Our target was the ubiquitin-like protein NEDD8.

Target sequence: MLIKVKTLTGKEIELDIEPNDKVERIKEKVEEKEGIPPPQQRLIFAGKQMNDDKTATDYKVTHHSFIYLQGKAPNSR

Starting minibinder sequence: SLEEYRELEVAQGLQAIAFIIKDEDPVAARRLRRIADNIEDGTFTRGDKQEAIDILRDIARNFPELAALARFIIRVIEKLLQ

Predicted complex (target, then binder):
């Protein structure tokens, strides 16, 4: 399913994920697009930080969902 | 519908901002969460709309890393309850 990830700077990323993807896998897909390593990512959905060991289904993420990315690449200076 | 999409975008945006600022401004965080809840349960009012806009303007001033997101959410929320 296609979901939207928004950064704090207003950038919007579209990801293709499976409902049973773990959050750590979603962070890997974010890294492919944004270059931010998964340990430096905070994904926020429905007012909660998403835990790596949970799945998109556990948070009830749908194709209408907005996931917010807070993070900084280690060498982004 | 377009209105439902905007409501979801605003509610989830307010919830994200509330989470990020909760340790620095817990009062603003609770107000934003309450307004987001009102959007989700269909009790969102013009008073809530103005309160969210006012809080987001303060957030744009006080949290530079959130300024762009706060201004974006203001633009979307202005289209609600027209």
């Amino acid at each position: 399913m296609l979901i939207k990830v928004k950064t704090l700077t207003g950038k919007e990323i579209e990801l293709d994920i499976e409902p049973n993807d773990k959050v750590e896998r979603i962070k890997e897909k974010v890294e492919e697009k944004e270059g931010i390593p998964p340990p430096q990512q905070r994904l926020i959905f429905a007012g909660k930080q998403m835990n790596d060991d949970k799945t998109a289904t556990d948070y009830k993420v749908t194709h209408h969902s907005f996931i917010y990315l807070q993070g900084k690449a280690p060498n982004s200076r | 519908s377009l209105e439902e999409y905007r409501e979801l975008e605003v509610a989830q945006g307010l919830q994200a901002i509330a989470f990020i600022i909760k340790d620095e401004d817990p009062v603003a965080a609770r107000r934003l969460r309450r307004i987001a809840d009102n959007i989700e349960d269909g009790t969102f009012t013009r008073g809530d709309k103005q309160e969210a806009i006012d809080i987001l303007r303060d957030i744009a001033r006080n949290f530079p890393e959130l300024a762009a997101l706060a201004r974006f959410i203001i633009r979307v929320i202005e289209k609600l309850l027209q």

Every structure and binding outcome here was a computer prediction, and nothing was measured at the bench.

## Mutant 1: L8F

We began with L8F, on the binder's first helix, where the leucine lay against target H64 and F66. What L8F did, basically, was reduce predicted binding. The phenylalanine kept F66 but lost H64, and binder Q12 lost its hydrogen bond to the F66 backbone. The ring may have been too bulky for the helix to sit closely. The starting sequence remained our working design.

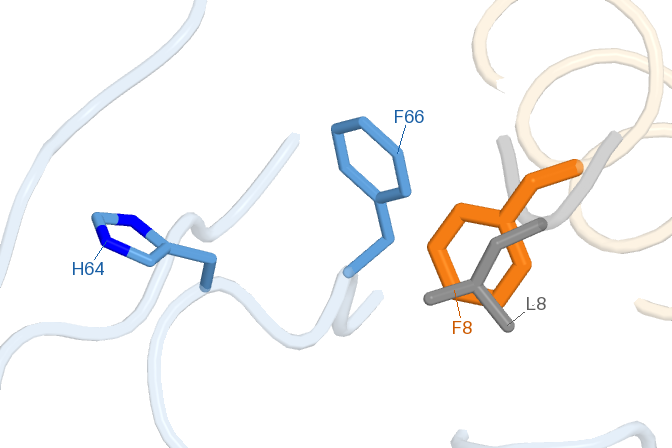
Binder L8F beside target H64 and F66, with the old side chain gray, the new one orange and target residues blue. Only one of the repeated predictions is pictured each time, with dashes for its possible hydrogen bonds; a bond that most other predictions lack is treated as absent in the text.

## Mutant 2: A68V

Over on helix 4, A68V enlarged an alanine that touched target T9. For this mutant, the predicted affinity held about steady. Valine touched the same threonine and found no new partner, so its extra carbons apparently added little. It was not kept.

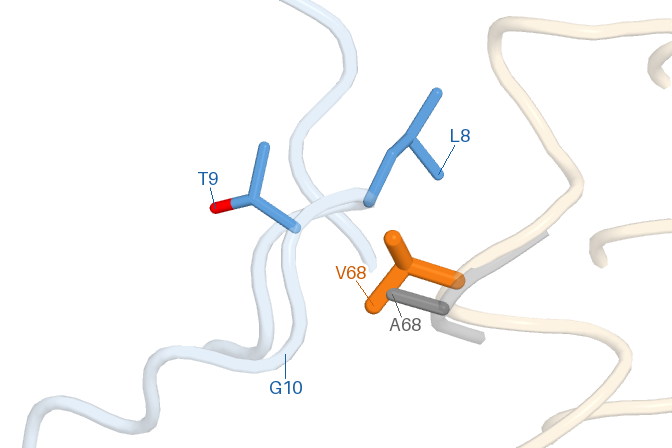
Binder A68V with target L8, T9 and G10.

## Mutant 3: I20M/A68V/L69N

Next came I20M/A68V/L69N. Binder I20 had rested on target L8, I44 and Q70, binder A68 on target T9, and binder L69 on target L8 and Y68. When binding was assessed, this mutant was predicted to bind more strongly, and it became the working design.

M20 kept the isoleucine's partners and added target Y68, V68 stayed on T9, and N69 hydrogen-bonded to the backbone of target T7. Binder Q12 and F19 picked up target F45 and K48, respectively, while binder E9 lost its salt bridge to target K6 and binder L66 left target L8. The flexible methionine or the new hydrogen bond could have helped, but they arrived together, so neither could claim the credit.

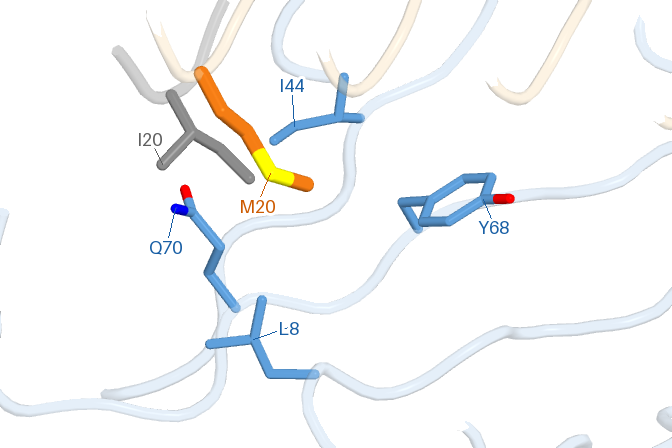
Binder I20M among target L8, I44, Y68 and Q70.

## Mutant 4: L8V

L8V shortened the binder leucine that contacted target H64 and F66. In the modelled complex, this mutant bound more favorably than the working design. Valine touched only F66, just as phenylalanine had, so losing H64 could not explain both results. More likely, a compact side chain let the helix settle better. We carried V8 forward.

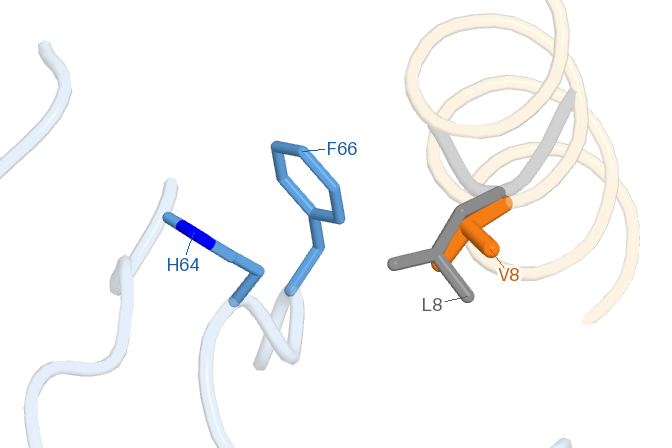
Binder L8V next to target H64 and F66.

## Mutant 5: Y5V/Q12L/N69K

Y5V/Q12L/N69K replaced a tyrosine lying on target H64 and F66, a glutamine touching target F45 and F66, and an asparagine against target Y68. The computed verdict was a large loss. No reliable placement of the binder emerged. Removing the two amides that bonded to the target backbone at F66 and T7 was a plausible cause, though the three mutations were not separated.

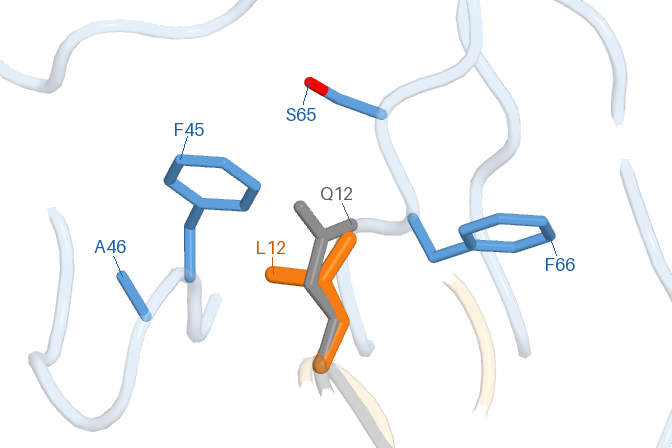
Binder Q12L, laid onto the earlier design's pose, near target F45, A46, S65 and F66.

## Mutant 6: F72M

F72M replaced a helix 4 ring that only grazed target K6 and E12. Its effect, basically, was to weaken predicted binding, so F72 stayed. Methionine settled on target G10, and binder E9 regained its salt bridge with target K6, while binder Q12 stopped packing against target F66. Those contacts did not clearly explain the decline.

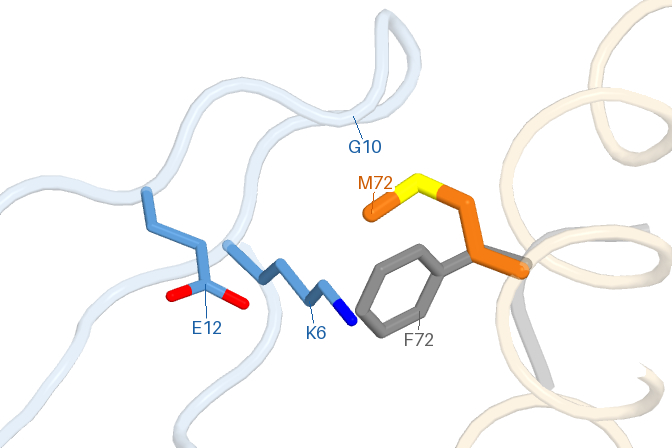
Binder F72M with target K6, G10 and E12.

## Mutant 7: E9Y

E9Y removed a helix 1 glutamate that leaned on target F66 and sat near another negative charge, target E12. For this mutant, the predicted affinity fell steeply. The binder could not be positioned with any certainty. Perhaps the tyrosine was too large, or the acid was useful near target K6 despite the neighboring like charge.

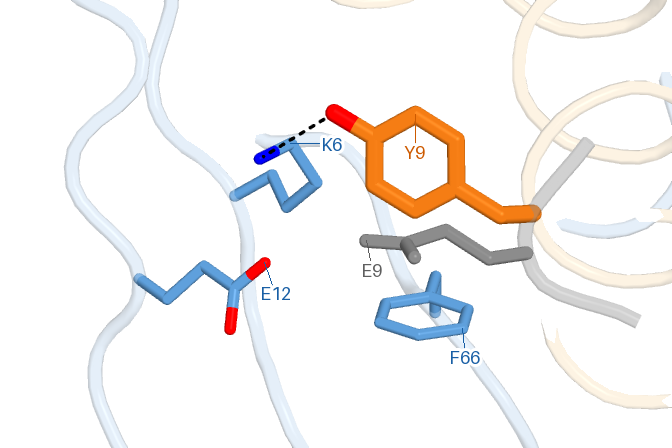
Binder E9Y near target K6, E12 and F66.

## Mutant 8: E9D/F19Y/E65N

E9D/F19Y/E65N changed that same glutamate, along with binder F19, which covered target I44, G47, K48 and Q49, and binder E65, which just brushed target L8. On assessment, the mutant was predicted to bind far less strongly than the working design. It gave no trustworthy complex to inspect. A hydroxyl on the F19 ring might have been hard to accommodate, but either other mutation could have been responsible.

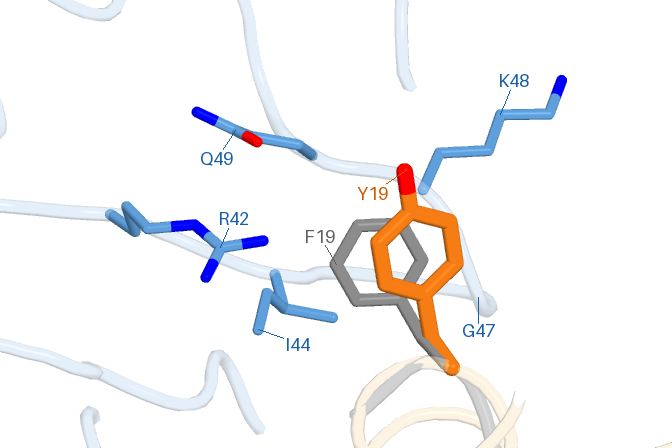
Binder F19Y, superimposed on the earlier design's pose, with target R42, I44, G47, K48 and Q49.

## Mutant 9: Q15E/M20E/E65R

Q15E/M20E/E65R altered three charges. Binder Q15 had touched target A46, binder M20 had lain on target I44, Y68 and Q70, and binder E65 had skimmed target L8. In the modelling, this mutant bound much less favorably, with no well-defined position. Burying a charge is costly, which made E20 beside the hydrophobic target I44 a reasonable suspect, though it was never tried alone.

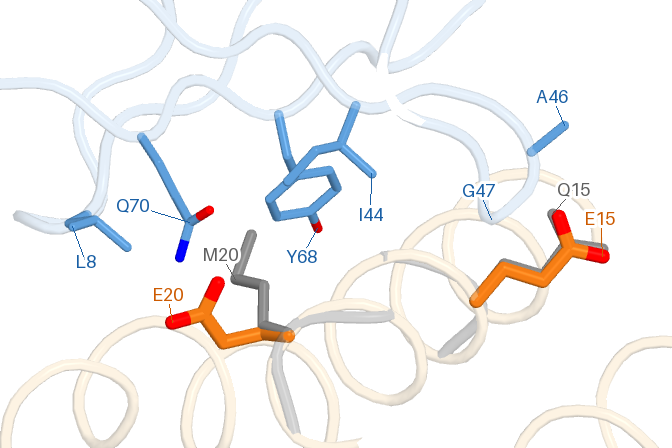
Binder M20E and Q15E, laid onto the earlier design's pose, with target L8, I44, A46, G47, Y68 and Q70.

## Mutant 10: F72Q

F72Q put an amide in place of the ring that hardly reached target K6 and E12. The predicted verdict was a gain, and Q72 joined the working design. Glutamine rested on target G10 and hydrogen-bonded to both K6 and the G10 backbone, while binder Q12 gave up its packing on target F66. Methionine had also reached G10 and cost that same packing, yet had fared worse, so the hydrogen bonds probably made the difference.

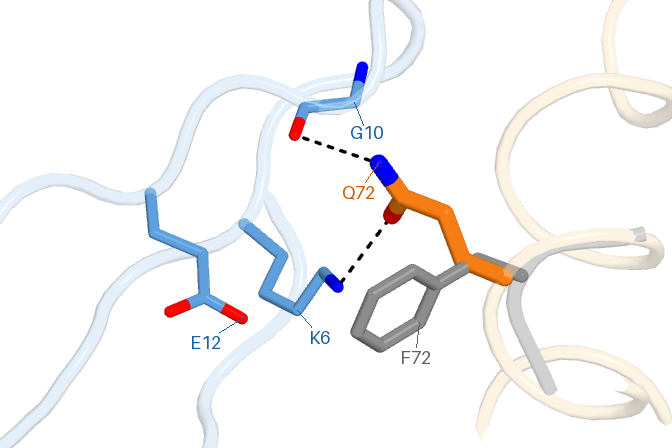
Binder F72Q beside target K6, G10 and E12.

## Mutant 11: A16D

A16D changed a small helix 1 residue that sat against target Y68. What it did was cut predicted binding drastically. No dependable bound arrangement was found. Alanine likely fitted a tight space, where aspartate would have lacked both room and water for its charge.

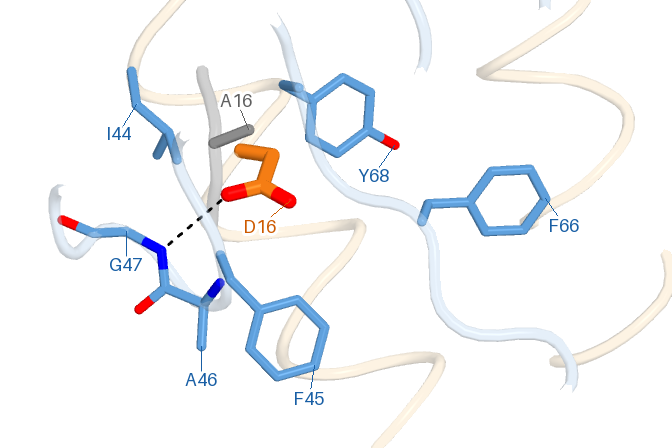
Binder A16D with target I44, F45, A46, G47, F66 and Y68.

## Mutant 12: G13W/Q15H/M20F

G13W/Q15H/M20F put three rings on helix 1. The glycine had scarcely met target Y68, the glutamine had touched target A46, and the methionine had contacted target I44, Y68 and Q70. Here the expected affinity declined sharply, and the binder's placement was uncertain. Tryptophan in a glycine's space could have pushed the helix away, although this mutant alone could not assign blame.

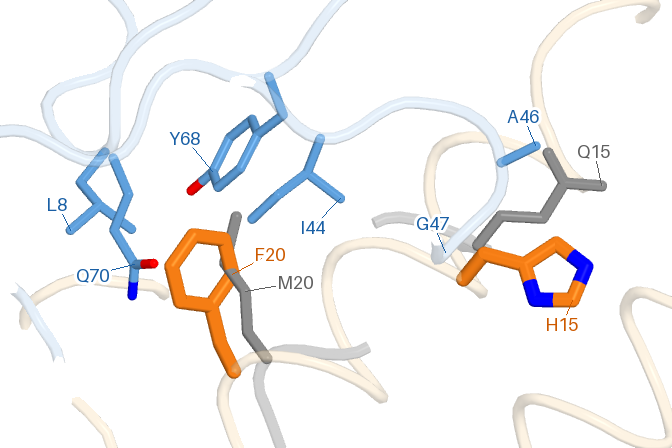
Binder M20F and Q15H near target L8, I44, A46, G47, Y68 and Q70.

## Mutant 13: F19V

F19V removed the binder ring spanning target I44, G47, K48 and Q49. Assessed against the working design, it was predicted to bind far more weakly. Valine reached only I44 and G47, and a new contact between binder M20 and target L8 did not compensate. This patch seemed to need a broad side chain.

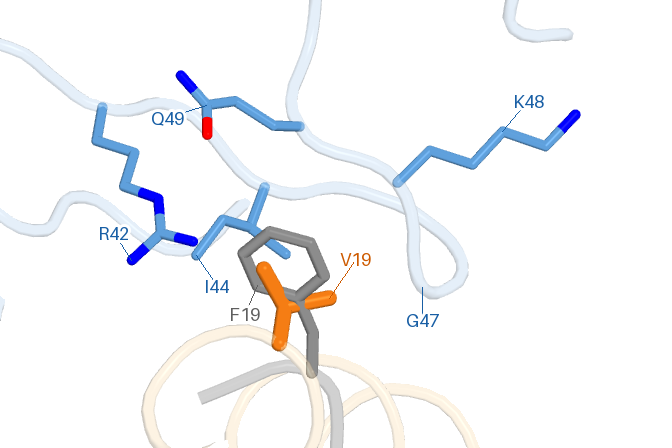
Binder F19V against target R42, I44, G47, K48 and Q49.

## Mutant 14: F19H

F19H offered a different ring to those same four target residues. In the modelled complex, this mutant bound far less favorably. Histidine touched target I44 and G47 and even hydrogen-bonded to the G47 backbone, but, like valine, it missed K48 and Q49. A polar bond was apparently no substitute for phenylalanine's wide, nonpolar face.

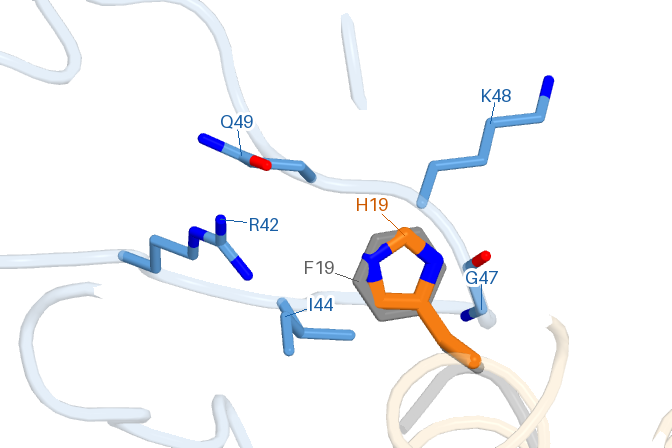
Binder F19H against target R42, I44, G47, K48 and Q49.

## Mutant 15: Q15N

Q15N took one methylene out of the binder glutamine resting on target A46. The computed verdict was a heavy loss. Asparagine only brushed target A46 and G47, although binder Q12 recovered its packing on target F66. Reach probably mattered, but so small a change in contacts did not fully explain so large a drop.

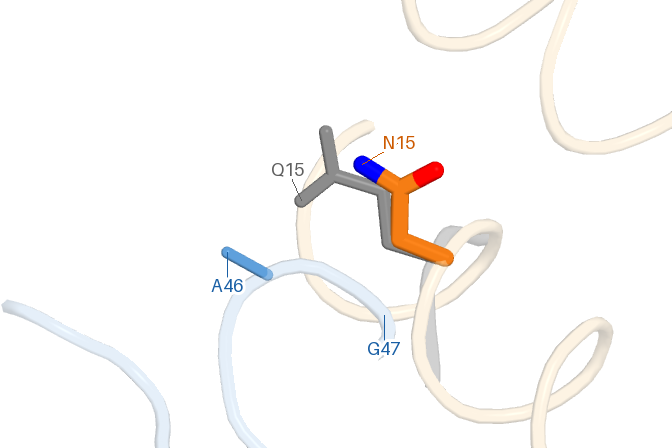
Binder Q15N beside target A46 and G47.

## Mutant 16: Q12M

Q12M replaced the binder glutamine that touched target F45 and hydrogen-bonded to the backbone of target F66. Basically, it reduced predicted binding a great deal. Methionine lay against target F45, A46 and F66 but made no such bond. Binder Y5, V8 and F19 also lost target H64, F66 and K48, respectively, suggesting that the amide had held the whole helix in register.

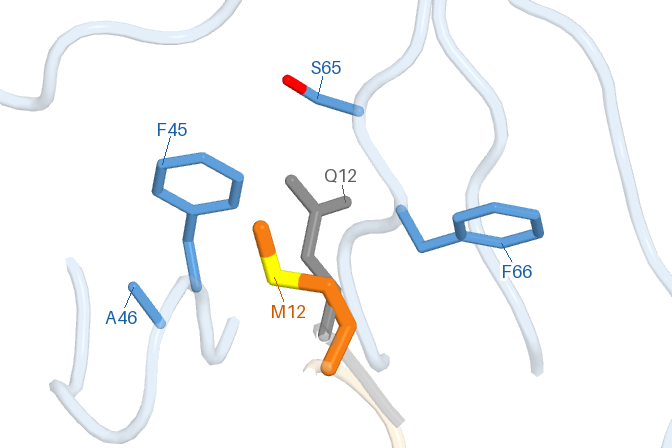
Binder Q12M with target F45, A46, S65 and F66.

## Mutant 17: E9Q/F19H/V68L

E9Q/F19H/V68L altered the glutamate on target F66, the phenylalanine over target I44 and its neighbors, and the valine on target T9. For this mutant, the predicted affinity dropped a long way, and no convincing complex emerged. F19H had been very damaging by itself and may have sufficed, so we learned little about the other two.

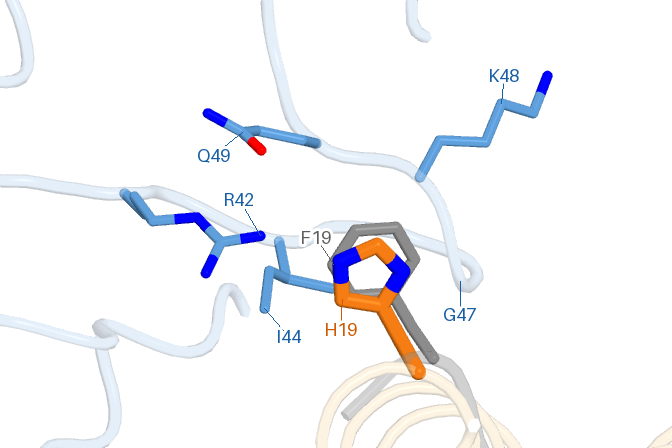
Binder F19H near target R42, I44, G47, K48 and Q49.

## Mutant 18: Q12H/V68A/N69L

Q12H/V68A/N69L introduced a histidine and restored two starting residues. Binder Q12 and N69 had bonded to the target backbone at F66 and T7, and binder V68 had touched target T9. As modelled, the mutant bound much less favorably than the working design.

H12 kept target F45 and A68 kept T9, while L69 packed against target L8 and Y68 and made a backbone-to-backbone hydrogen bond with that leucine. Binder M20 and L66 also reached target L8, and binder E9 gained a backbone hydrogen bond to target Y68. Both amide bonds were gone, however, and their loss plausibly outweighed all these additions.

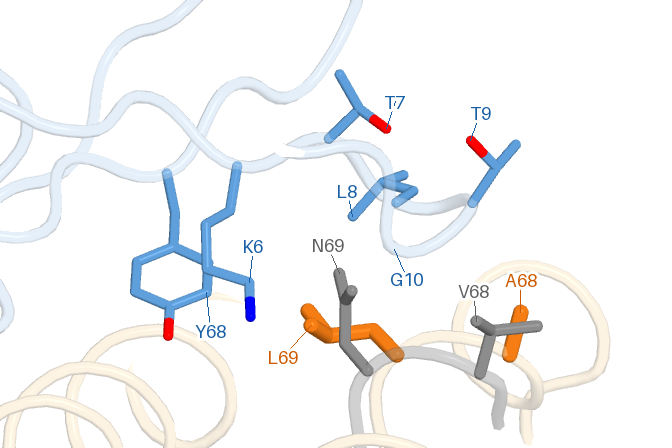
Binder N69L and V68A with target K6, T7, L8, T9, G10 and Y68.

## Mutant 19: M20F

M20F by itself replaced the methionine on target I44, Y68 and Q70. When assessed, it was predicted to bind about as strongly as the working design, so M20 stayed. The ring kept those partners and added target L8, which binder N69 also engaged through packing and a backbone hydrogen bond, while binder F19 lost target K48. The site evidently had room, which pointed to G13W, Q15H or the combination as the trouble in mutant 12.

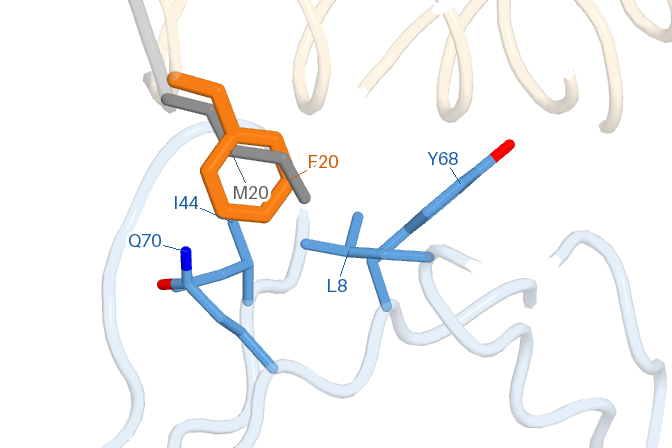
Binder M20F among target L8, I44, Y68 and Q70.

## What NEDD8 wanted from a binder

The best design was mutant 10, which carried L8V/I20M/A68V/L69N/F72Q. It was predicted to bind far better than the start, with a confidently modelled interface.

Final sequence: SLEEYREVEVAQGLQAIAFMIKDEDPVAARRLRRIADNIEDGTFTRGDKQEAIDILRDIARNFPELAVNARQIIRVIEKLLQ

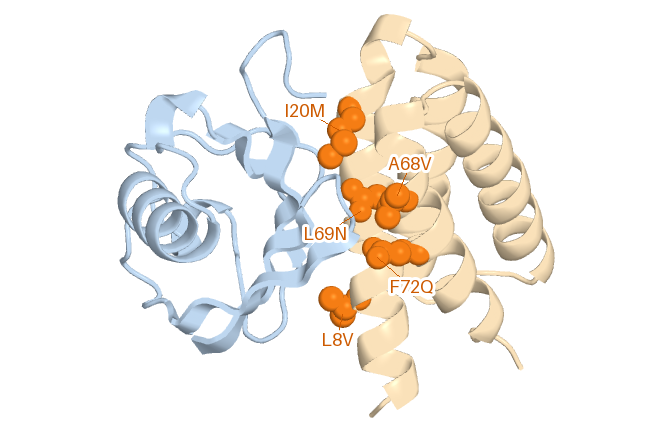
The whole final complex, with the target pale blue, the binder pale orange and side chains that differ from the start as orange spheres.

So what did the predictions favor? On binder helix 1, they favored nonpolar cover for the surface around target I44: phenylalanine at 19, stretching across to target K48 and Q49, and methionine or phenylalanine at 20. They preferred small residues at two other binder positions, valine at 8 against target F66 and alanine at 16 against target Y68. Glutamine suited binder position 12, where it bonded to the target backbone, and position 15, where it reached target A46. Binder Y5 and E9 also lay on target F66, with Y5 hydrogen-bonding to target K4, though their individual roles were less clear.

On binder helix 4, the predictions favored amides facing the target stretch from K6 to G10. Glutamine at 72 had direct support, while asparagine at 69 was only ever changed in company. Binder V68 rested on target T9, where alanine had done about as well, and binder E65 formed a salt bridge with target R77 whose value was never isolated.

The things to avoid, by these predictions, were aromatic bulk at binder positions 8 and 9, an acid at 16 and perhaps 20, a smaller or more polar residue at 19, a shorter one at 15, and any trade of the Q12 hydrogen bond for extra packing.